# Side-chain substitutions in a minibinder interface

The target was the Activator of Hsp90 ATPase homologue 1/2-like C-terminal domain-containing protein.

Target sequence: MNETRSVVVEREIAHPPEKIWRALTQPHLMEEWLMKNDFSPVVGHRFNLRGEWGGVLDCEVLAVEPNKRLSYAWNFAHEDPAYDLKSVVTFTLVPTSTGTQLRMEQVGFRPDQRQAYGGAKAGWQQFFENLERVLAGLN

Starting minibinder: MSEEEEFEALVEEAKRVYREMNPPKLHTPEEIEEALRRMVAYFRSMGFDLSDEDARDALVYYALMALNPPR

In silico complex, binder last:
């Protein structure tokens, strides 16, 4: 089976898209809810996400539509290629009457990558809980 | 059950999940256990519910990533 699966996490967030965009794109804010990084919102910019647990992800910015859509590659290379992850994370922000509908989709999980898939499901839920806390403390 | 006993039980469960992945034998059992212990400690500090299968899958996958840093 060569089909890939996706993880989707969505939240109605009681903040305007511009505020959420700052949290998604400013490295010092991203560090608070996601990971240490050298992100820049420039298509083609390569950067890393560095987890406190020691993991490092290779990323590349794929799309930047200010306050609307952000997409980047989310890759992990393993010495055994059976454990490589090649994925794309996309955030979309849609204004609503009470705030913003924020959607994250991560695509590219092969069927045999159960642990990576399950880890993304659990991890993105936690990341978004952290994001909401960051937004609550942000001007 | 003491906090130490609960921690060790979680480590033993993480080792079981890691073996179920049937990973390539790139590391010694001691290196694997060390990585899994760090990851159990990390996930507990973050508040993950380790009775959840997805959280256990995440824990083991994160340990795999830490054992295999990018080249």
């Amino acid at each position: 089976m060569n089909e890939t699966r996706s993880v989707v996490v969505e939240r109605e967030i009681a903040h305007p898209p511009e505020k959420i965009w700052r949290a998604l794109t400013q490295p010092h804010l991203m560090e608070e809810w996601l990971m240490k990084n050298d992100f820049s919102p420039v298509v083609g910019h390569r950067f890393n996400l560095r987890g406190e647990w020691g993991g490092v992800l290779d990323c590349e910015v794929l799309a930047v539509e200010p306050n609307k859509r952000l997409s980047y590659a989310w890759n992990f290379a393993h010495e055994d290629p059976a454990y490589d992850l090649k994925s794309v994370v996309t955030f979309t922000l849609v204004p609503t009457s009470t705030g913003t509908q924020l959607r994250m989709e991560q695509v590219g999980f092969r069927p045999d990558q159960r642990q990576a898939y399950g880890g993304a499901k659990a991890g993105w839920q936690q990341f978004f809980e952290n994001l909401e806390r960051v937004l609550a403390g942000l001007n | 059950m003491s906090e130490e006993e609960e921690f060790e039980a979680l480590v033993e469960e993480a080792k079981r999940v890691y073996r179920e992945m049937n990973p390539p034998k790139l590391h010694t059992p001691e290196e694997i256990e060390e990585a899994l212990r760090r990851m159990v400690a990390y996930f507990r500090s973050m508040g993950f519910d380790l009775s959840d299968e997805d959280a256990r899958d995440a824990l083991v996958y994160y340990a795999l990533m830490a054992l295999n840093p990018p080249r």

Every structure and every effect on binding described here came from a calculation, not from a measurement.

## The target surface from F76 to Y83

Round 1 made the substitution M65R in helix 3 of the starting binder, where methionine lay against target W53, L57 and F76. The change was predicted to diminish binding, so the start remained the reference, the best design so far and the basis for the next round. The variant could not be placed reliably on the target. A charged side chain was probably costly to bury among these nonpolar neighbours.

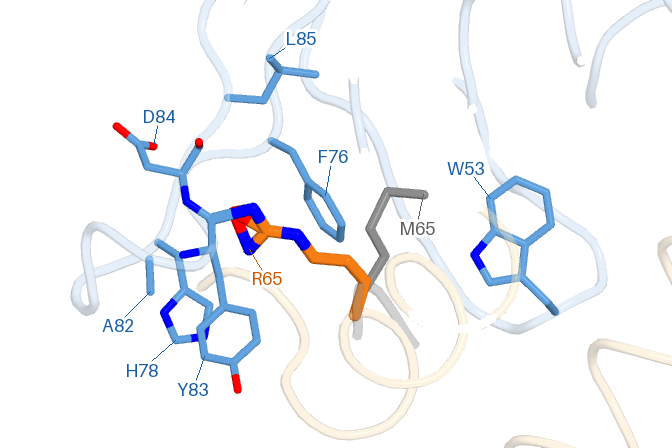
M65R with target W53, F76, H78 and Y83, showing the old side chain in gray, the new one in orange and target residues in blue. These views use one predicted model apiece and draw its polar contacts as dashes; the discussion ignores those that don't recur across predictions.

Round 2 tried L26F in a binder loop, where leucine only grazed target H78 and E79. The variant scored about level with the reference and was not kept. Phenylalanine rested against target E79, while binder P24 lost target D80 and other contacts formed farther away. A ring beside an acidic loop residue presumably offered little nonpolar burial.

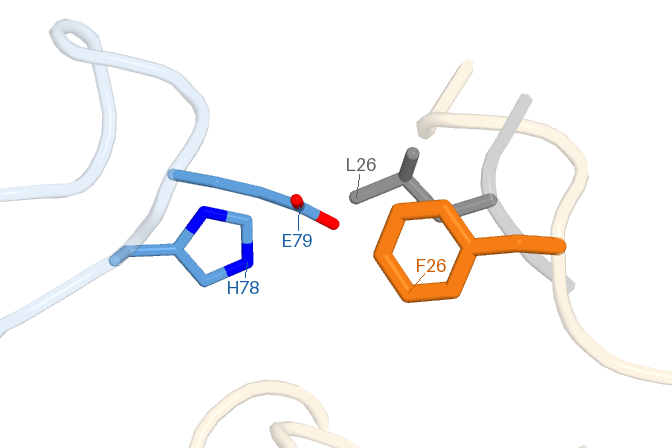
L26F beside target H78 and E79.

In round 3, L64A shortened a helix 3 side chain that leaned on target Y83. The modelled interface improved, and this design became the reference. Alanine still reached Y83, and binder Y61 gained packing against target F76 and a hydrogen bond to the Y83 backbone. The smaller residue may have let helix 3 settle differently in this background, although the same Y61 contacts had appeared in round 2 without benefit.

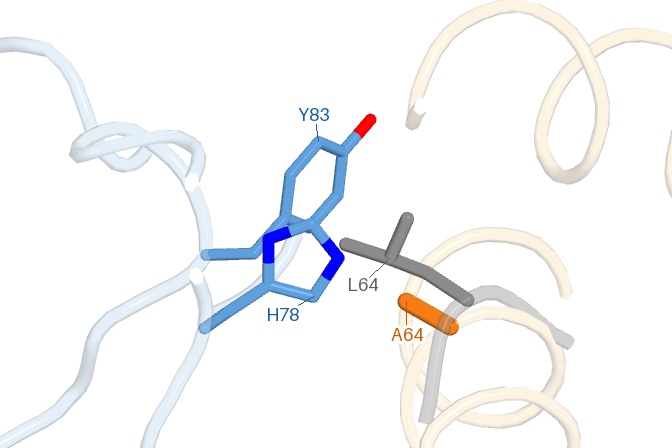
L64A with target H78 and Y83.

## Binder helix 2

Round 4 introduced R38F, replacing an arginine at the fringe of target E52 and W53. The calculation disfavored it. Phenylalanine did pack against W53, but binder M46, V60 and Y61 lost their respective contacts with target Q126, Q115 and F76. A flexible, positive side chain may have suited the neighbourhood of acidic E52 better than a rigid ring.

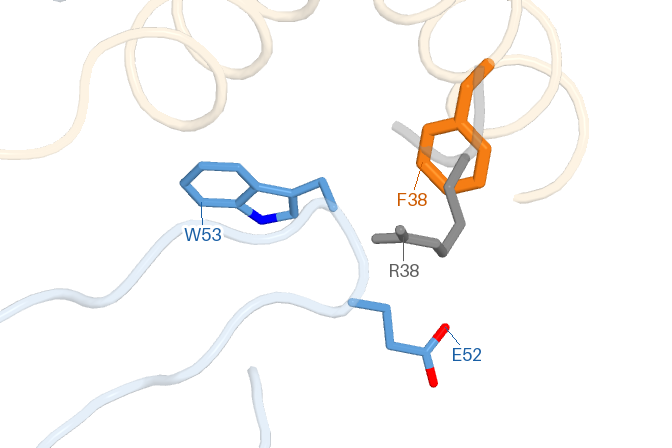
R38F next to target E52 and W53.

Round 5 combined Y42E in helix 2 with A55V in helix 3. The tyrosine had rested on target W53, and the alanine had just reached target A122. By the model, the pair was far less likely to bind, and it was dropped. No dependable bound arrangement emerged. Exchanging a ring for a negative charge near target E52 and W53 was a plausible cause, but valine, a poorer helix former than alanine, could also have contributed.

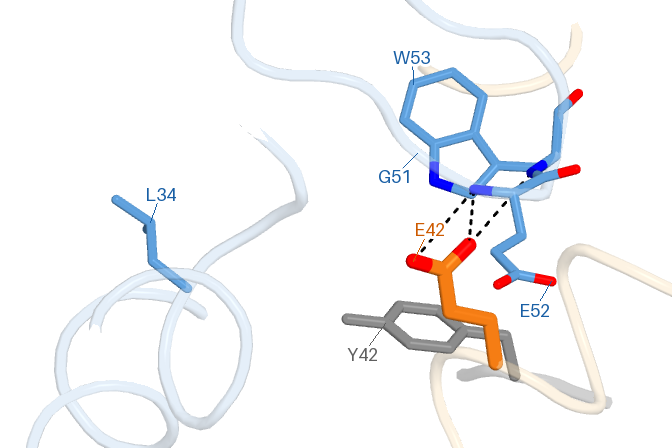
Y42E among target L34, G51, E52 and W53.

Round 6 tested M46N, at a helix 2 methionine that contacted target Q126. Predicted binding was essentially unchanged, and the reference stood. Asparagine only brushed Q126, binder Y61 lost target F76, and binder P70 picked up target D58. The methionine's packing therefore seemed dispensable in this design.

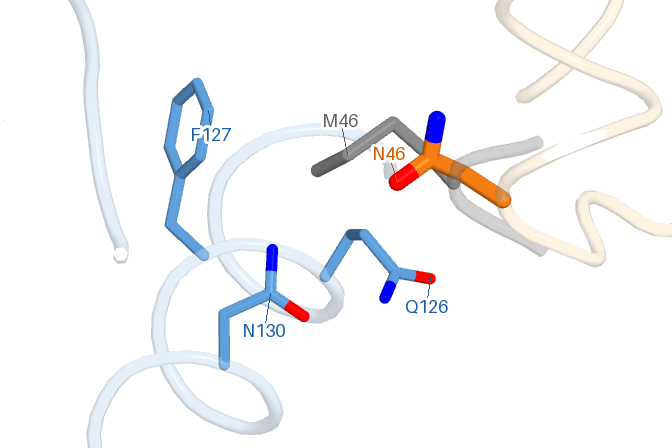
M46N facing target Q126, F127 and N130.

## Around target H78

Round 7 paired M21L in helix 1 with A64Y in helix 3, at positions that both touched target Y83. The variant scored below the reference. L21 made a backbone hydrogen bond to Y83 and packed against it and target Q115, while Y64 contacted Y83 and hydrogen-bonded to target H78. However, binder M46, V60 and Y61 lost the same contacts as in round 4. The bulky tyrosine may have shifted the binder, but its effect could not be separated from that of M21L.

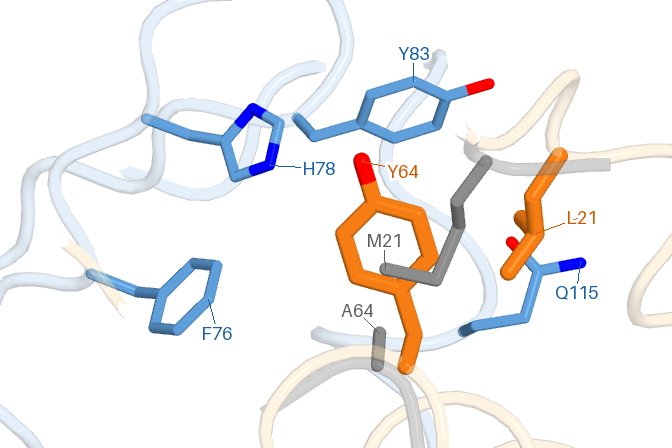
A64Y and M21L with target F76, H78, Y83 and Q115.

In round 8, M65H replaced the methionine lying against target W53, L57 and F76. The calculation had no clear preference, so methionine stayed. Histidine packed against target F76 and H78 and formed hydrogen bonds to the backbone of target A77 and Y83. These bonds probably offset the lost nonpolar contacts. Unlike arginine, histidine could readily remain neutral, which may explain why it was tolerated.

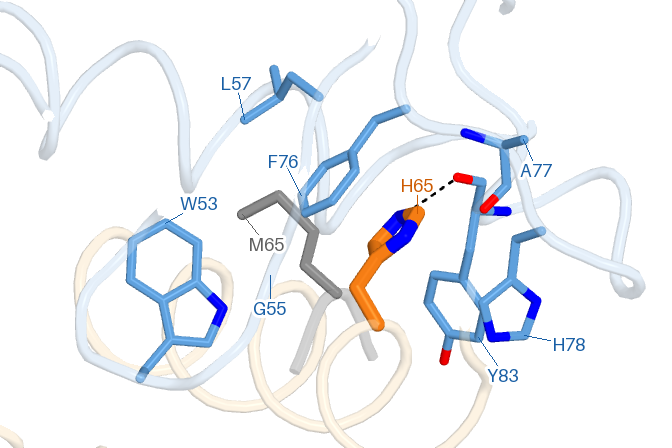
M65H surrounded by target W53, L57, F76, A77, H78 and Y83.

## Target W53 and the helical surface from R114 to F127

Round 9 made Y42R alone, replacing the helix 2 ring that lay on target W53. The modelled interface deteriorated. Arginine made only glancing contact with target E52 and W53, and a new salt bridge between binder E20 and target R114 did not make up the difference. Together with round 5, this suggested that position 42 needed aromatic packing more than a charge of either sign.

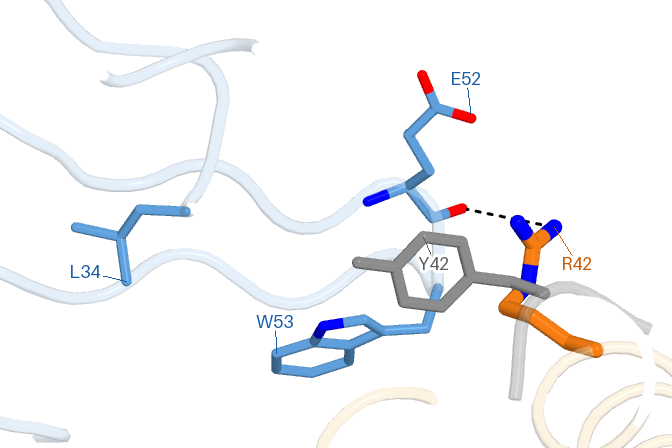
Y42R near target L34, E52 and W53.

Round 10 brought M39A in helix 2 and A58G in helix 3. The methionine had contacted target W53, and the alanine had sat against target G119. The pair was predicted to boost binding, and both substitutions entered the reference. Each new residue made only marginal contact, and binder D57 lost its packing against target G118, so the contacts did not explain the gain. Less bulk might have eased the fit, but neither substitution was tested alone.

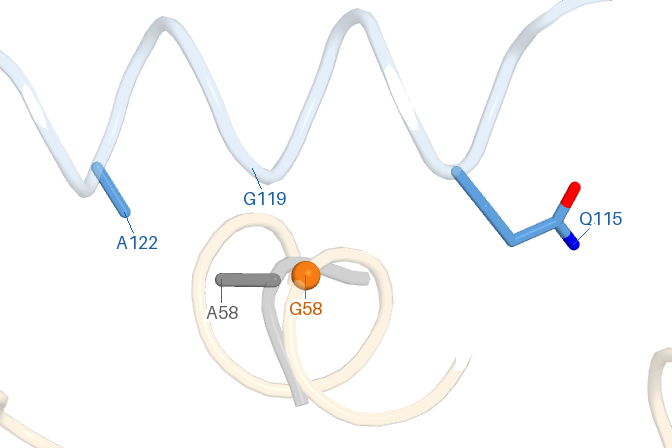
A58G opposite target Q115, G119 and A122.

Round 11 joined Y42W to V60G. In the current reference, Y42 lay against target E52 and W53, and V60 in helix 3 touched target Q115. This design scored above the reference and replaced it. Tryptophan kept the tyrosine's partners and extended to target F127, whereas glycine had no lasting contact. Binder E20 gained a salt bridge to target R114, and binder M21 and N22 gained backbone hydrogen bonds to target Y83. The larger ring plausibly helped by spanning W53 and F127, though V60G may have shared the credit.

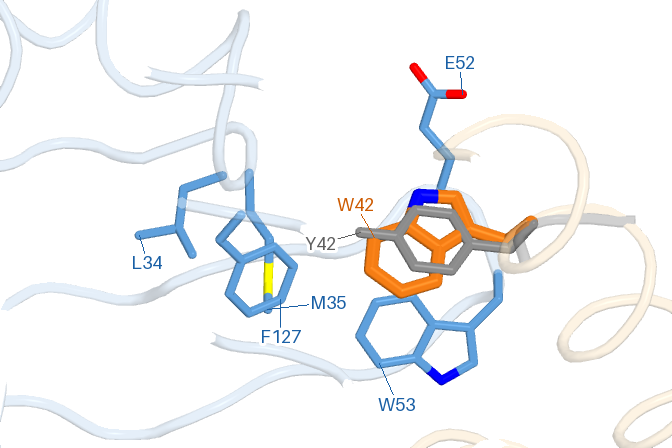
Y42W with target L34, M35, E52, W53 and F127.

Round 12 examined R38K. By now the arginine packed against target W53 and hydrogen-bonded to the backbone of target E52 and W53. The variant was about as likely to bind, by the model, and arginine was retained. Lysine preserved the packing without the hydrogen bonds. Read alongside R38F, this implied that a long, positive side chain mattered more than those particular bonds.

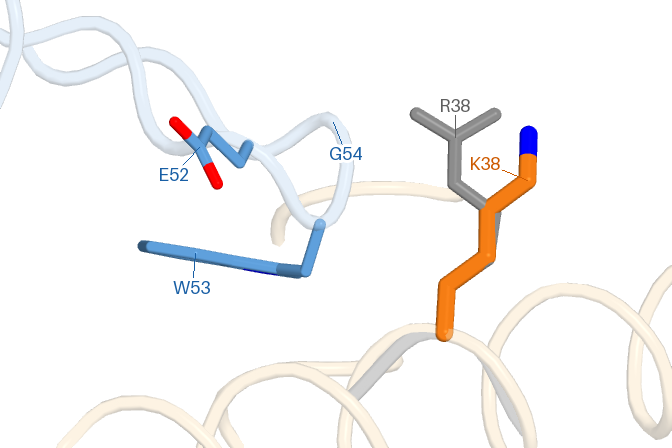
R38K alongside target E52, W53 and G54.

Round 13 combined G47L, in the loop after helix 2, with A63L in helix 3. The glycine had skimmed target Q126, and the alanine had no consistent target partner. The calculation strongly disfavored the pair. Neither leucine added a contact of its own, and amid other shifts binder E20 lost its salt bridge and binder M21 lost its links to target Y83 and Q115. The cause may have lain within the binder, if the loop needed glycine's backbone freedom or position 63 lacked room for leucine.

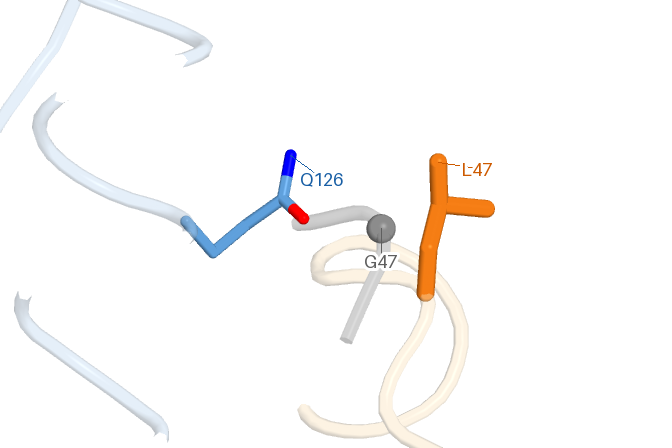
G47L beside target Q126.

## The target aromatics W53, F76 and F127

Round 14 made Y62V in helix 3 and R71K at the binder's C terminus. Y62 had packed against target W53 and made a backbone hydrogen bond to it, while R71 had scarcely reached target A77. Together they were predicted to diminish binding and were set aside. Valine kept both kinds of contact with W53, lysine found no regular partner, and binder N68 lost its hydrogen bond to target H78. Valine probably covered W53 less fully than a ring, although an effect of R71K could not be excluded.

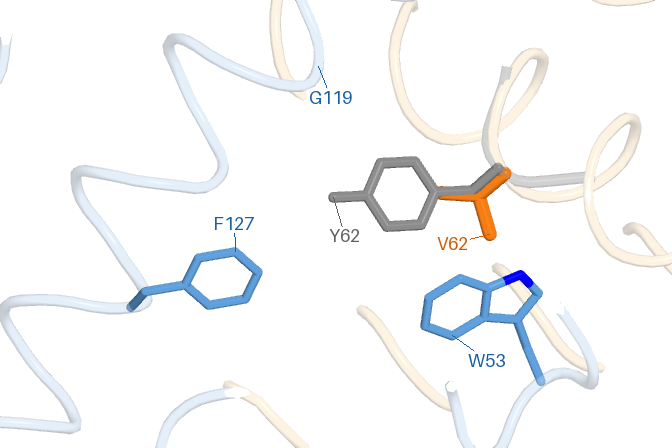
Y62V with target W53, G119 and F127.

Round 15 coupled R38K with W42F. The arginine had engaged target E52 and W53, and the tryptophan had touched these residues and target F127. The modelled interface deteriorated, leaving the reference in place. Both new side chains contacted only W53. Because R38K alone had made little difference on this same reference, the smaller ring at position 42, which no longer reached E52 or F127, was the likelier cause.

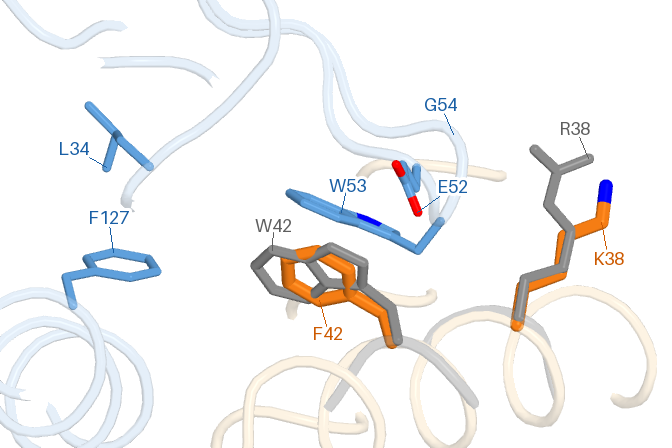
W42F and R38K among target L34, E52, W53, G54 and F127.

Round 16 applied A64L in helix 3, where alanine had lost target Y83 in round 11 and now only grazed target F76. The calculation favored the substitution, and it was kept. Leucine packed against both F76 and Y83, and binder F48 gained target F127, although binder N68 lost its hydrogen bond to target H78. This reversed the preference of round 3. The intervening substitutions had perhaps altered how helix 3 sat, leaving a space that leucine could usefully fill.

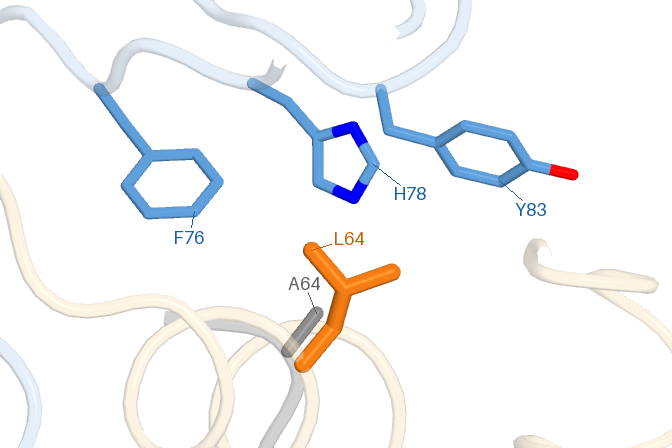
A64L with target F76, H78 and Y83.

## The whole interface

The design from round 16 was the best overall. It scored far above the start, and its interface was predicted with confidence. It carried M39A, Y42W, A58G and V60G, with position 64 back at its original leucine.

Final minibinder: MSEEEEFEALVEEAKRVYREMNPPKLHTPEEIEEALRRAVAWFRSMGFDLSDEDARDGLGYYALMALNPPR

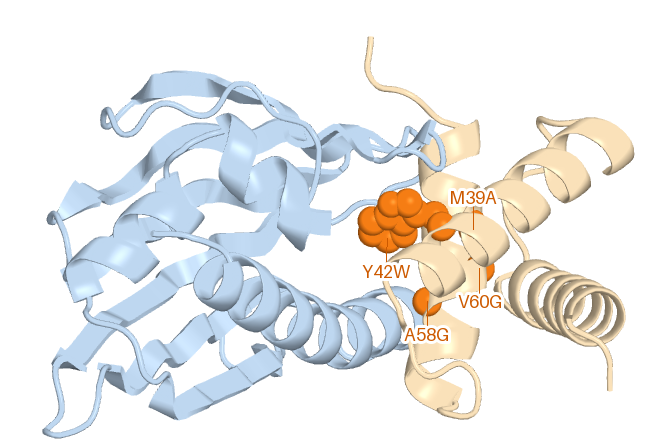
The final complex, with the target in pale blue, the binder in pale orange and side chains that differ from the start as orange spheres.

The predictions favored a binder that surrounded target W53 with aromatic and long side chains. At binder position 42 they preferred tryptophan, which also reached target F127. Position 38 accepted arginine or lysine, and tyrosine appeared preferable at 62, on the evidence of a paired substitution. Toward target F76, position 65 accepted nonpolar methionine or hydrogen-bonding histidine. Leucine was favored at 64 once W42 and the small residues at 39, 58 and 60 were present.

Positions that were never varied completed the modelled interface. Binder F48 and Y61 laid their rings against the target's helical surface, and the acidic binder residues E20, D54 and D57 paired with target R114 or K121.

The calculations argued against arginine at binder positions 42 and 65, phenylalanine at 38 and a smaller ring at 42. They also disfavored the pairs Y42E with A55V, G47L with A63L, and M21L with A64Y. Overall, they favored bulk where it bridged the target's aromatic residues, and the preferred size at a position could depend on the side chains around it.